Minibinder variants against phosphoserine phosphatase

The target is phosphoserine phosphatase from Mycobacteriales.

Target sequence: MTLLHIFDMDGTLLRGTSASLLLAEHLEVVDEVHDLERASAAGKLSNREFHRRTHRLWQGRLTPEAIHDVFTSAPWMNGLAEVFADIDERGDISAVISMSPRFFVDGLRERGAHYVYASENPLDRQFDPDGVLEGEDKVRIAQSLLHKLREILPVDDDIKIVAYGDSYTDIPLFESGVPSVAVNASPVVEALATTSYRGRDLTRVLALGRALATNSDCPAMRR

Starting binder sequence: SSLRDRLAEFARGFPELVRFLSDLVDGARSGRDGALADVARAHPRFASPVSRQRLQIMYASMRRSLDDPDEARRFLAQHHLVLEAFRERARQ

Co-folded model of the target and the binder:
Amino acid sequence: MTLLHIFDMDGTLLRGTSASLLLAEHLEVVDEVHDLERASAAGKLSNREFHRRTHRLWQGRLTPEAIHDVFTSAPWMNGLAEVFADIDERGDISAVISMSPRFFVDGLRERGAHYVYASENPLDRQFDPDGVLEGEDKVRIAQSLLHKLREILPVDDDIKIVAYGDSYTDIPLFESGVPSVAVNASPVVEALATTSYRGRDLTRVLALGRALATNSDCPAMRR
Amino acid sequence: SSLRDRLAEFARGFPELVRFLSDLVDGARSGRDGALADVARAHPRFASPVSRQRLQIMYASMRRSLDDPDEARRFLAQHHLVLEAFRERARQ
């Protein structure tokens, strides 16, 4: 049996914040990004338009060095690299699926993540709304990754998924029927998840996810 | 089949990539401290598509997967994105 761990980044691996807010803090445009987040939460701003406007805030104002510095100083959950290393040592698979831009999320490869999926809006190009991920895309990506892994892994090796998330963007994946851990999550997400965690220690989150996989006969994904 | 055989199959059509991956396998089997650095120095084309830290992560995993066919398949599944970065460089 191989366990595929699927992590959200914002609010899940990052404690209490998002890549957009961290970048906004660096550029001293926090009020602007908070306004955009409130409009998005109120349903007054589509997710694609949120990303379009934040892309304009970043473009021309961020260097690779600044992005690296923001990433390195970010409030990551405790044990981040240790969790990815432990997943690797056990022969299991880690994936991060985030709506945040790839230029930030890719840093998790350096922390040991096997797969990173993110919104595809590099700062050296015009914004592409088709590059923005939505919550439904997390289900599609998870299914596609599972299919790829079944082609590579031993024929008799069963693959199970555990999902980790904190917000409304994780609802489609949690509702797909996979075992799930709500991590410092909103009440709606917590109610949908199989179990929940509040705290700072990602090694405890990993232990909860593994417990779900050993106690479950559910298939990895419906269909 | 062995990890070496599976990596050669992955790299089919790209002889320089086959040599790089084979040298990594030889280094991992040797257990010699500096072997990875020597392989990276000998193959600068393929040592740069990923960071040194990401290459070290894959290399450590390689040592655990050398001779067991099931572990070799797990290695390919775990490190597919790194391997694909090498193959994309080989296409350029």

All structures and outcomes here are computed predictions, and none has been tested by experiment.

1. The starting binder is the working design, and this mutant adds R54K, R73E and L81Q to it. It underperforms by a wide margin in silico. Before the changes, binder R54 rests against target R109, binder R73 against target P154 in a loop, and binder L81 against target Y115 on a strand. The mutant cannot be placed reliably on the target, so there are no new contacts to compare, and the loss cannot be assigned to any single change.

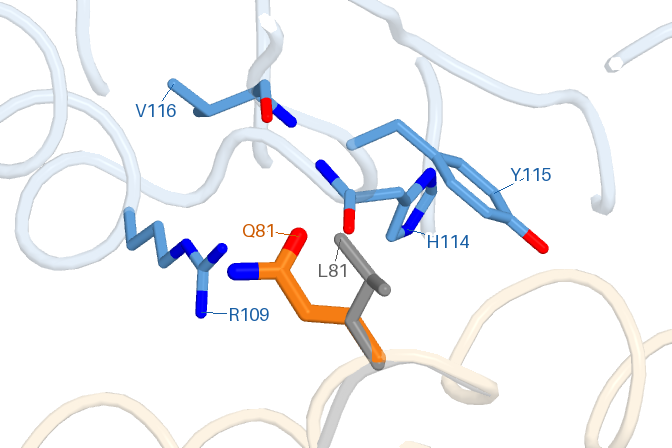
L81Q laid onto the working design's pose, with the old side chain in gray, the new one in orange, and target R109, H114, Y115 and V116 in blue. In every panel, a dashed line is a polar contact in that particular model; the discussion ignores those that don't recur across predictions.

2. L81Q alone is predicted to weaken binding greatly. The binder's leucine lies against target Y115, and with glutamine there the complex has no dependable arrangement. This particular binder may rely on that nonpolar contact to stay seated, though the result need not hold when the rest of the interface differs.

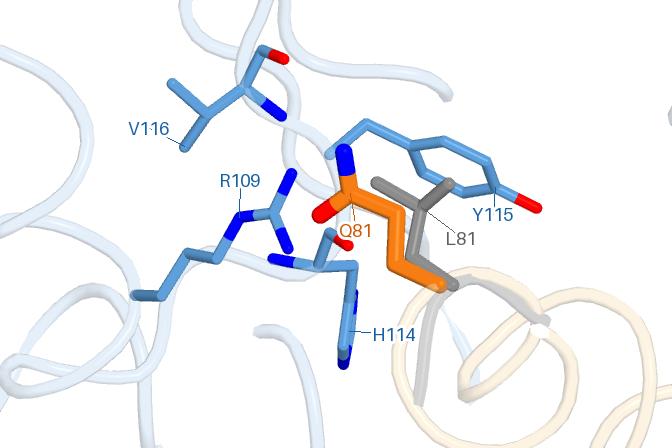
L81Q superimposed on the working design's pose, beside target R109, H114, Y115 and V116.

3. For Q78F, the predicted effect is strongly negative. Binder Q78 hydrogen bonds to the backbone of target D88 and D92 and fits against target G91 and H114. Phenylalanine is bulkier and has no side-chain group that can form those bonds, which may be why the mutant finds no clear binding position.

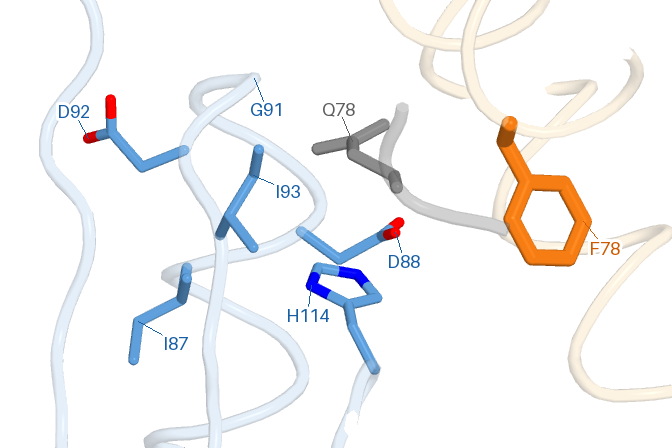
Q78F laid onto the working design's pose, among target D88, G91, D92 and H114.

4. The R73L mutant underperforms severely in silico. Binder R73 leans on target P154, whereas the leucine version has no trustworthy placement. Leucine could in principle pack against a proline too, so the old contact does not explain a loss this large.

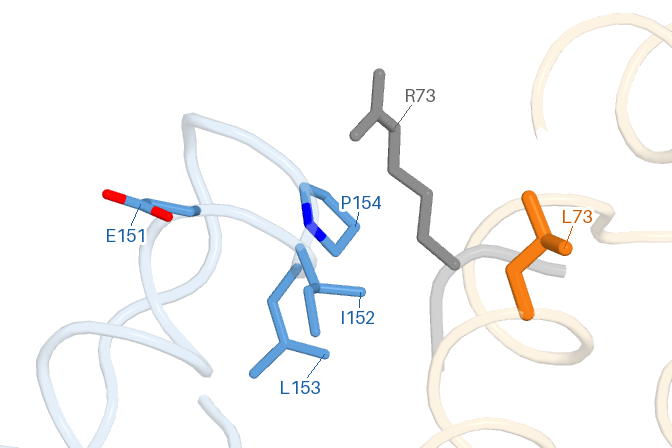
R73L overlaid on the working design's pose, near target I152, L153 and P154.

5. Together, R73F, L76W and Q78N are predicted to weaken binding sharply. In the working design, binder R73 meets target P154, binder L76 only grazes target I152, and binder Q78 bonds to the target backbone. How the mutant would dock is uncertain. Asparagine keeps the amide of glutamine but is one carbon shorter and may fall short of its partners, although the new aromatic rings could also be responsible.

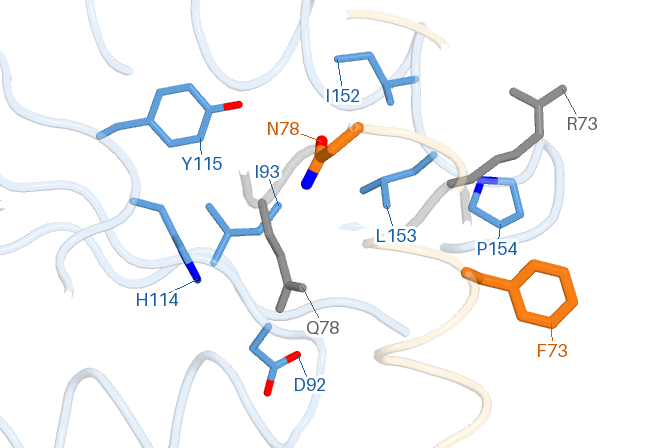
Q78N and R73F laid onto the working design's pose, with target D92, H114, I152 and P154 among the residues drawn.

6. Combining Q53A, Q78R and L81G has a large negative predicted effect. The changes remove the binder side chains that bond to the backbone of target E110, bond to the backbone of target D88 and D92, and cover target Y115, respectively. No reliable complex emerges. Glycine also tends to destabilize a helix, but the possible causes cannot be separated here.

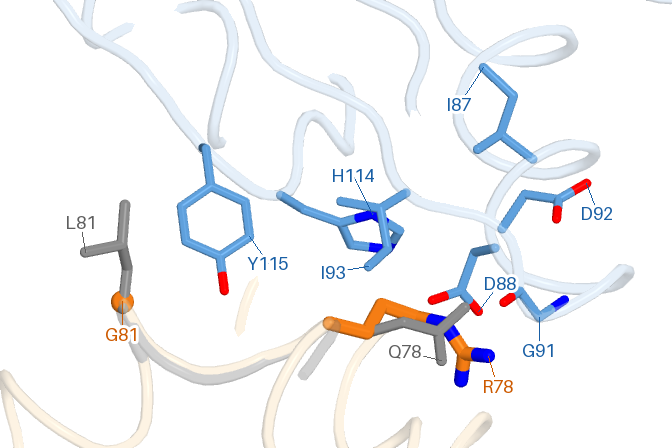
Q78R and L81G superimposed on the working design's pose, near target D88, D92, H114 and Y115.

7. The mutant carrying I57N, E71R and L81F outperforms the working design by a wide margin in silico. Binder E71 has no lasting contact, whereas R71 hydrogen bonds to the backbone of target E89 and puts a positive charge in place of a negative one near an acidic patch. Binder F81 lies against target Y115 as the leucine does, and binder N57, like the isoleucine, only skims the target around R109 to G112. Elsewhere, binder Q78 gains packing against target D88, and binder H80 loses touch with target K148. The arginine is a plausible contributor, but no change is isolated. All three are carried forward in the new working design.

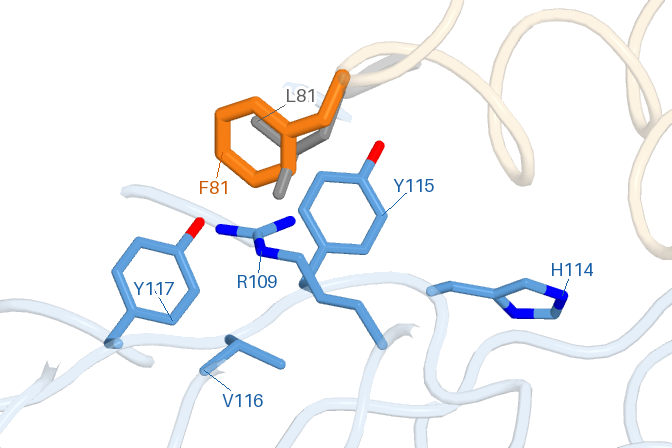
L81F beside target R109, H114, Y115, V116 and Y117.

8. R64D is predicted to weaken binding substantially. Binder R64 forms a salt bridge with target D88 and rests against target E89, both on a helix. Aspartate gives up the bridge and brings its own negative charge close to target E89, so repulsion probably adds to the loss. The disturbance also reaches other sites: binder R73 loses a hydrogen bond to the backbone of target I152, and binder F81 shifts from target Y115 to target R109.

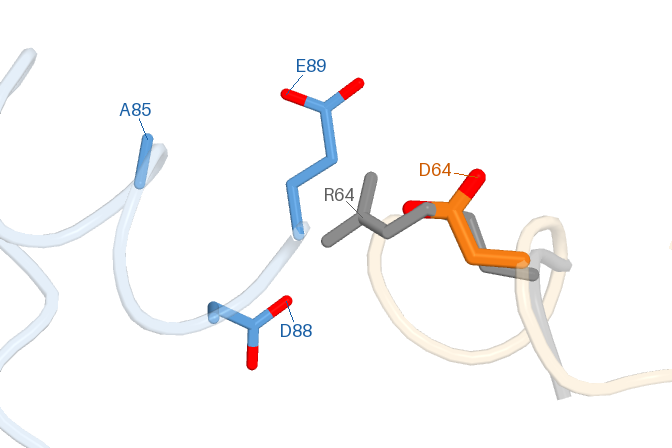
R64D with target A85, D88 and E89.

9. With R71Y, R74L and Q78N, the predicted effect is heavily negative. In the working design, binder R71 bonds to the backbone of target E89, while binder R74 bonds to target T2 and the G91 backbone and forms a salt bridge with target D157. The mutant loses both arginines, shortens binder Q78, and has no well-defined position on the target. Disruption of this polar network is a likely cause, though each change's share is unknown.

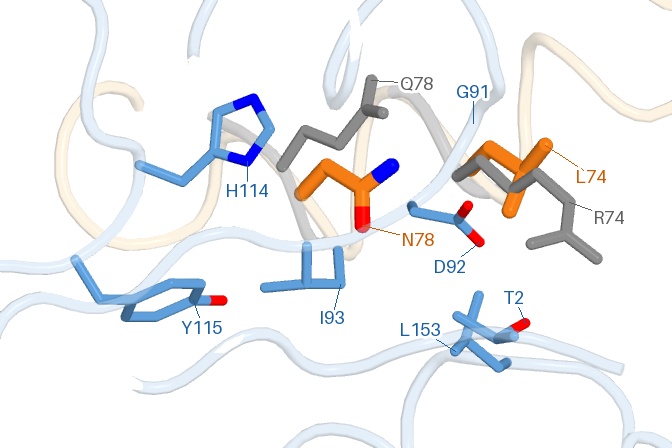
Q78N and R74L overlaid on the working design's pose, near target T2, G91, D92 and H114.

10. R54Q, R64K and F81I give a mutant that underperforms greatly in silico. The changed binder residues keep most of their partners: Q54 still touches target R109, though no longer E110, K64 retains the salt bridge with target D88, and I81 stays on target Y115. Elsewhere, binder A77 loses contact with target I152, and binder H79 loses its hydrogen bond to target D88. These indirect losses may matter, but the contacts account poorly for the size of the drop.

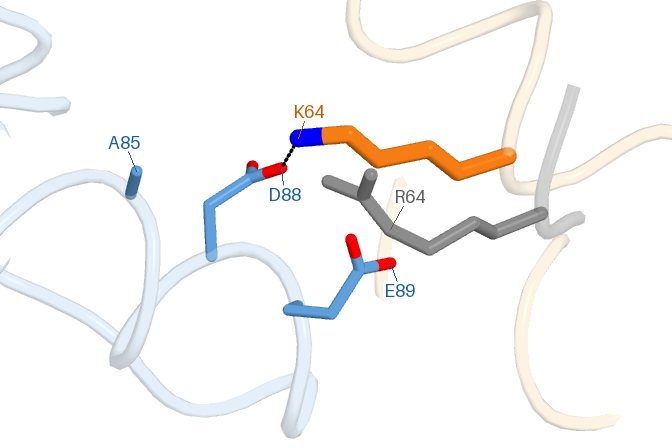
R64K next to target A85, D88 and E89.

11. The changes S51E, R64P and F81L are predicted to weaken binding. Binder S51, in a loop, hydrogen bonds to target E110, whereas glutamate finds no stable partner. Proline at binder position 64 removes the salt bridge with target D88 and may strain its own helix. Binder L81 keeps the contact with target Y115, and binder R54 gains a salt bridge with target D106, which may offset part of the damage.

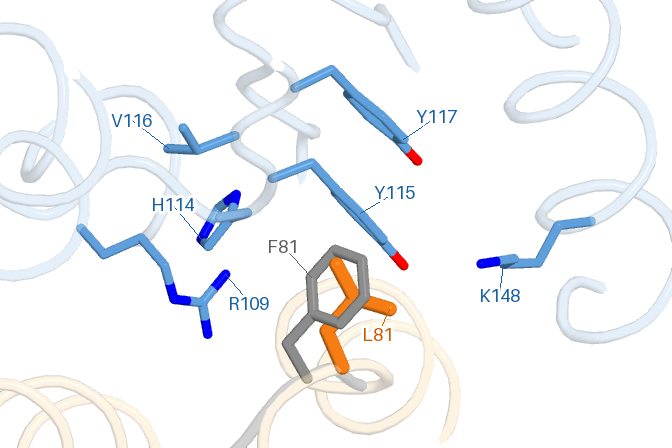
F81L with target R109, Y115, Y117 and K148 among the surrounding residues.

12. The predicted effect of R73M, F81E and A85D is negative. Binder M73 lies against target L153 and P154 but lacks the arginine's hydrogen bond to the backbone of target I152. At binder position 81, glutamate trades packing on target Y115 for a salt bridge with target R109, while binder position 85 has no persistent contact before or after. Binder V50 gains contact with target E110, but binder R54, Q78 and H79 lose contacts with target E110, G91 and D88, respectively. The gains apparently do not cover the losses.

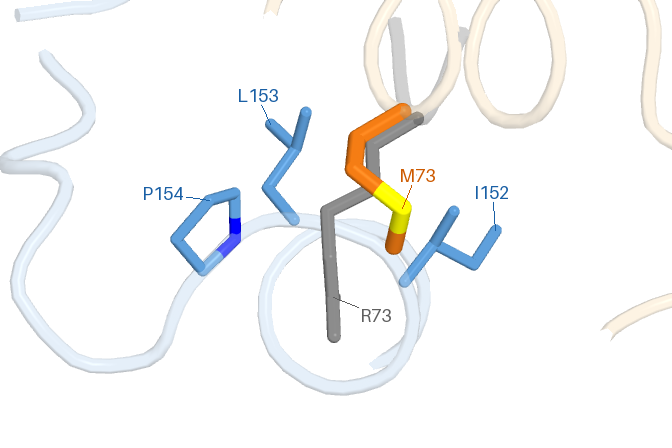
R73M beside target I152, L153 and P154.

13. F81Q alone is predicted to strengthen binding. Binder Q81 keeps the packing against target Y115 and adds hydrogen bonds to target R109 and the backbone of target V116, which a phenylalanine ring cannot supply. Binder S51 and H80 also gain packing against target E110 and K148, respectively, while binder R54 leaves target E110. Glutamine probably helps by serving both the aromatic surface and the polar groups along this strand. The same residue is very costly in mutant 2, which differs from this one only in lacking I57N and E71R, so its value appears to depend on one or both of those changes. This mutant becomes the working design.

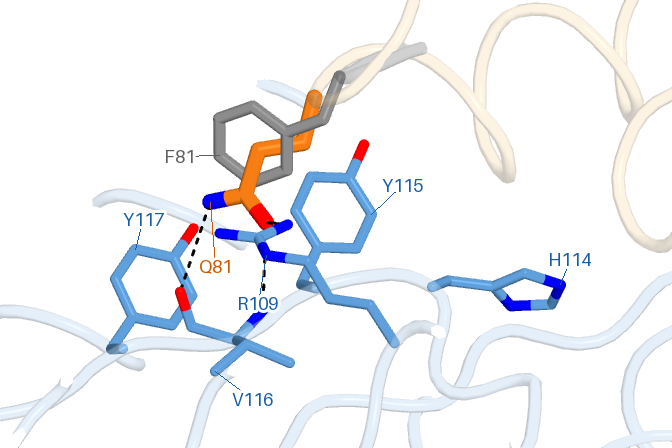
F81Q alongside target R109, H114, Y115, V116 and Y117.

14. A mutant with A77I, Q78H and H80F underperforms markedly in silico. Binder H78 hydrogen bonds to target D88 but lacks the glutamine's backbone bonds and close packing. Binder I77 keeps its backbone hydrogen bond to target Y115 while exchanging contact with target I152 for I93, and binder F80 keeps the histidine's partners. Binder S51 and N57 both lose hydrogen bonds to target E110, although binder R73 gains a salt bridge with target D157. The bulkier side chains may shift how the binder sits, but none can be singled out.

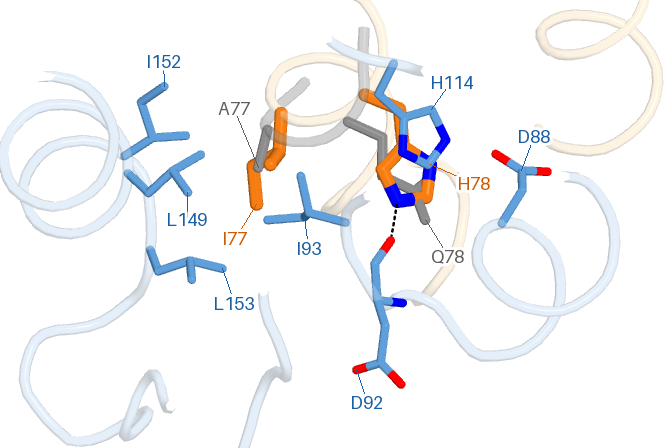
Q78H and A77I among target D88, D92, I93, H114, I152 and L153.

15. N57Q, Q78R and Q81G together have a strongly negative predicted effect. Binder Q57 preserves the asparagine's bond to the backbone of target E110. Binder R78 forms a salt bridge with target D88 but gives up the bonds to the backbone of target D88 and D92. Binder G81 has no side chain to reach target R109, Y115 or V116, and binder H80 also comes off target Y115. The new charge pair seems a poor exchange for what the two glutamines provide.

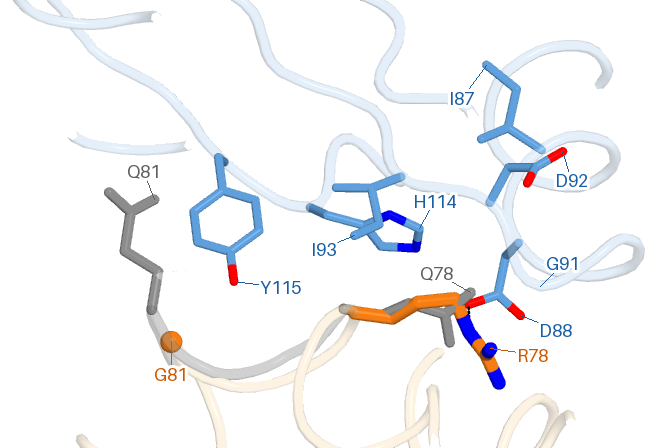
Q78R and Q81G near target D88, G91, D92, H114 and Y115.

16. Q78I is predicted to weaken binding drastically. Binder Q78 nestles among target D88, G91, I93 and H114 while bonding to the target backbone, and the isoleucine mutant has no credible docked arrangement. As with phenylalanine, the likely difficulty is a nonpolar side chain facing backbone groups that need hydrogen bond partners.

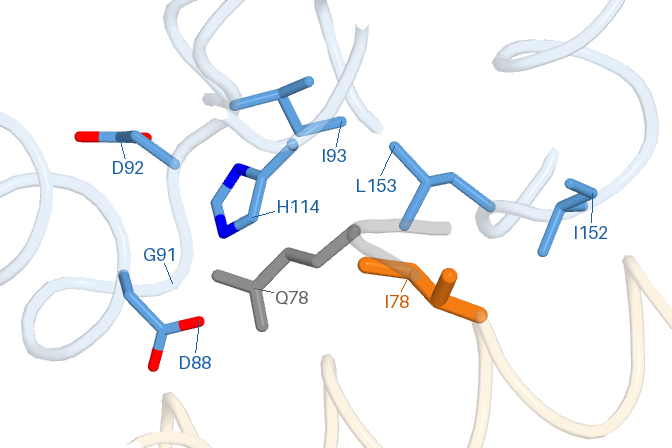
Q78I laid onto the working design's pose, among target D88, G91, D92, I93 and H114.

The best design in the series is mutant 13, which differs from the start by I57N, E71R and L81Q. It far outperforms the start in silico, and its interface is predicted with confidence.

Final binder sequence: SSLRDRLAEFARGFPELVRFLSDLVDGARSGRDGALADVARAHPRFASPVSRQRLQNMYASMRRSLDDPDRARRFLAQHHQVLEAFRERARQ

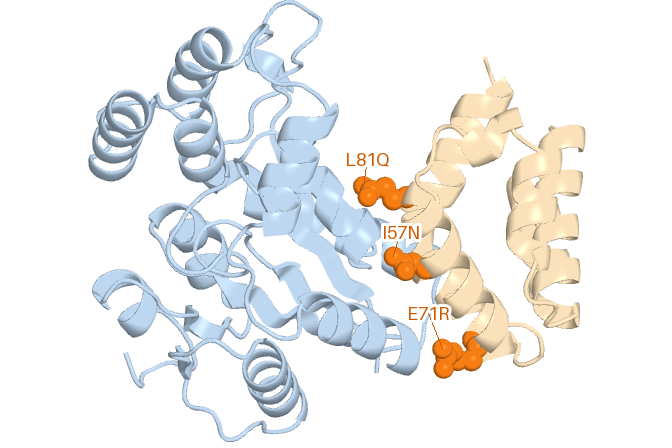
The whole final complex, with the target in pale blue, the binder in pale orange, and the side chains that differ from the start as orange spheres.

The predictions favor a binder that offers this target well-placed hydrogen bonds, many of them to its backbone, and positive charge beside its acidic residues. At binder position 78 they favor glutamine, whose length and amide appear to suit the backbone of target D88 and D92. Phenylalanine and isoleucine are each very costly there, and every combination containing asparagine, histidine or arginine at that position also underperforms. At binder position 64 they favor arginine, facing target D88 and E89. Arginine is also preferred at binder position 73, where it lies along target I152 to P154 and bonds to the backbone.

Binder position 81 does best with a side chain that stays on target Y115. Glutamine, which also reaches target R109 and V116, is favored when binder N57 and R71 are present, but is far worse than leucine without them. The modelled interface further draws on binder R74 at target T2, G91 and D157, binder S51 at target E110, and binder H79 at target D88. The small binder A77 and the ring of binder H80 sit by target Y115 and I152. None of these supporting positions is varied alone, so their individual requirements are less certain.

The predictions argue against an acidic residue at binder position 64 and against nonpolar replacements for binder R73 or Q78. On weaker evidence from combined changes, they also disfavor proline or glycine in the contacting helices, and new salt bridges gained at the expense of existing hydrogen bonds and packing.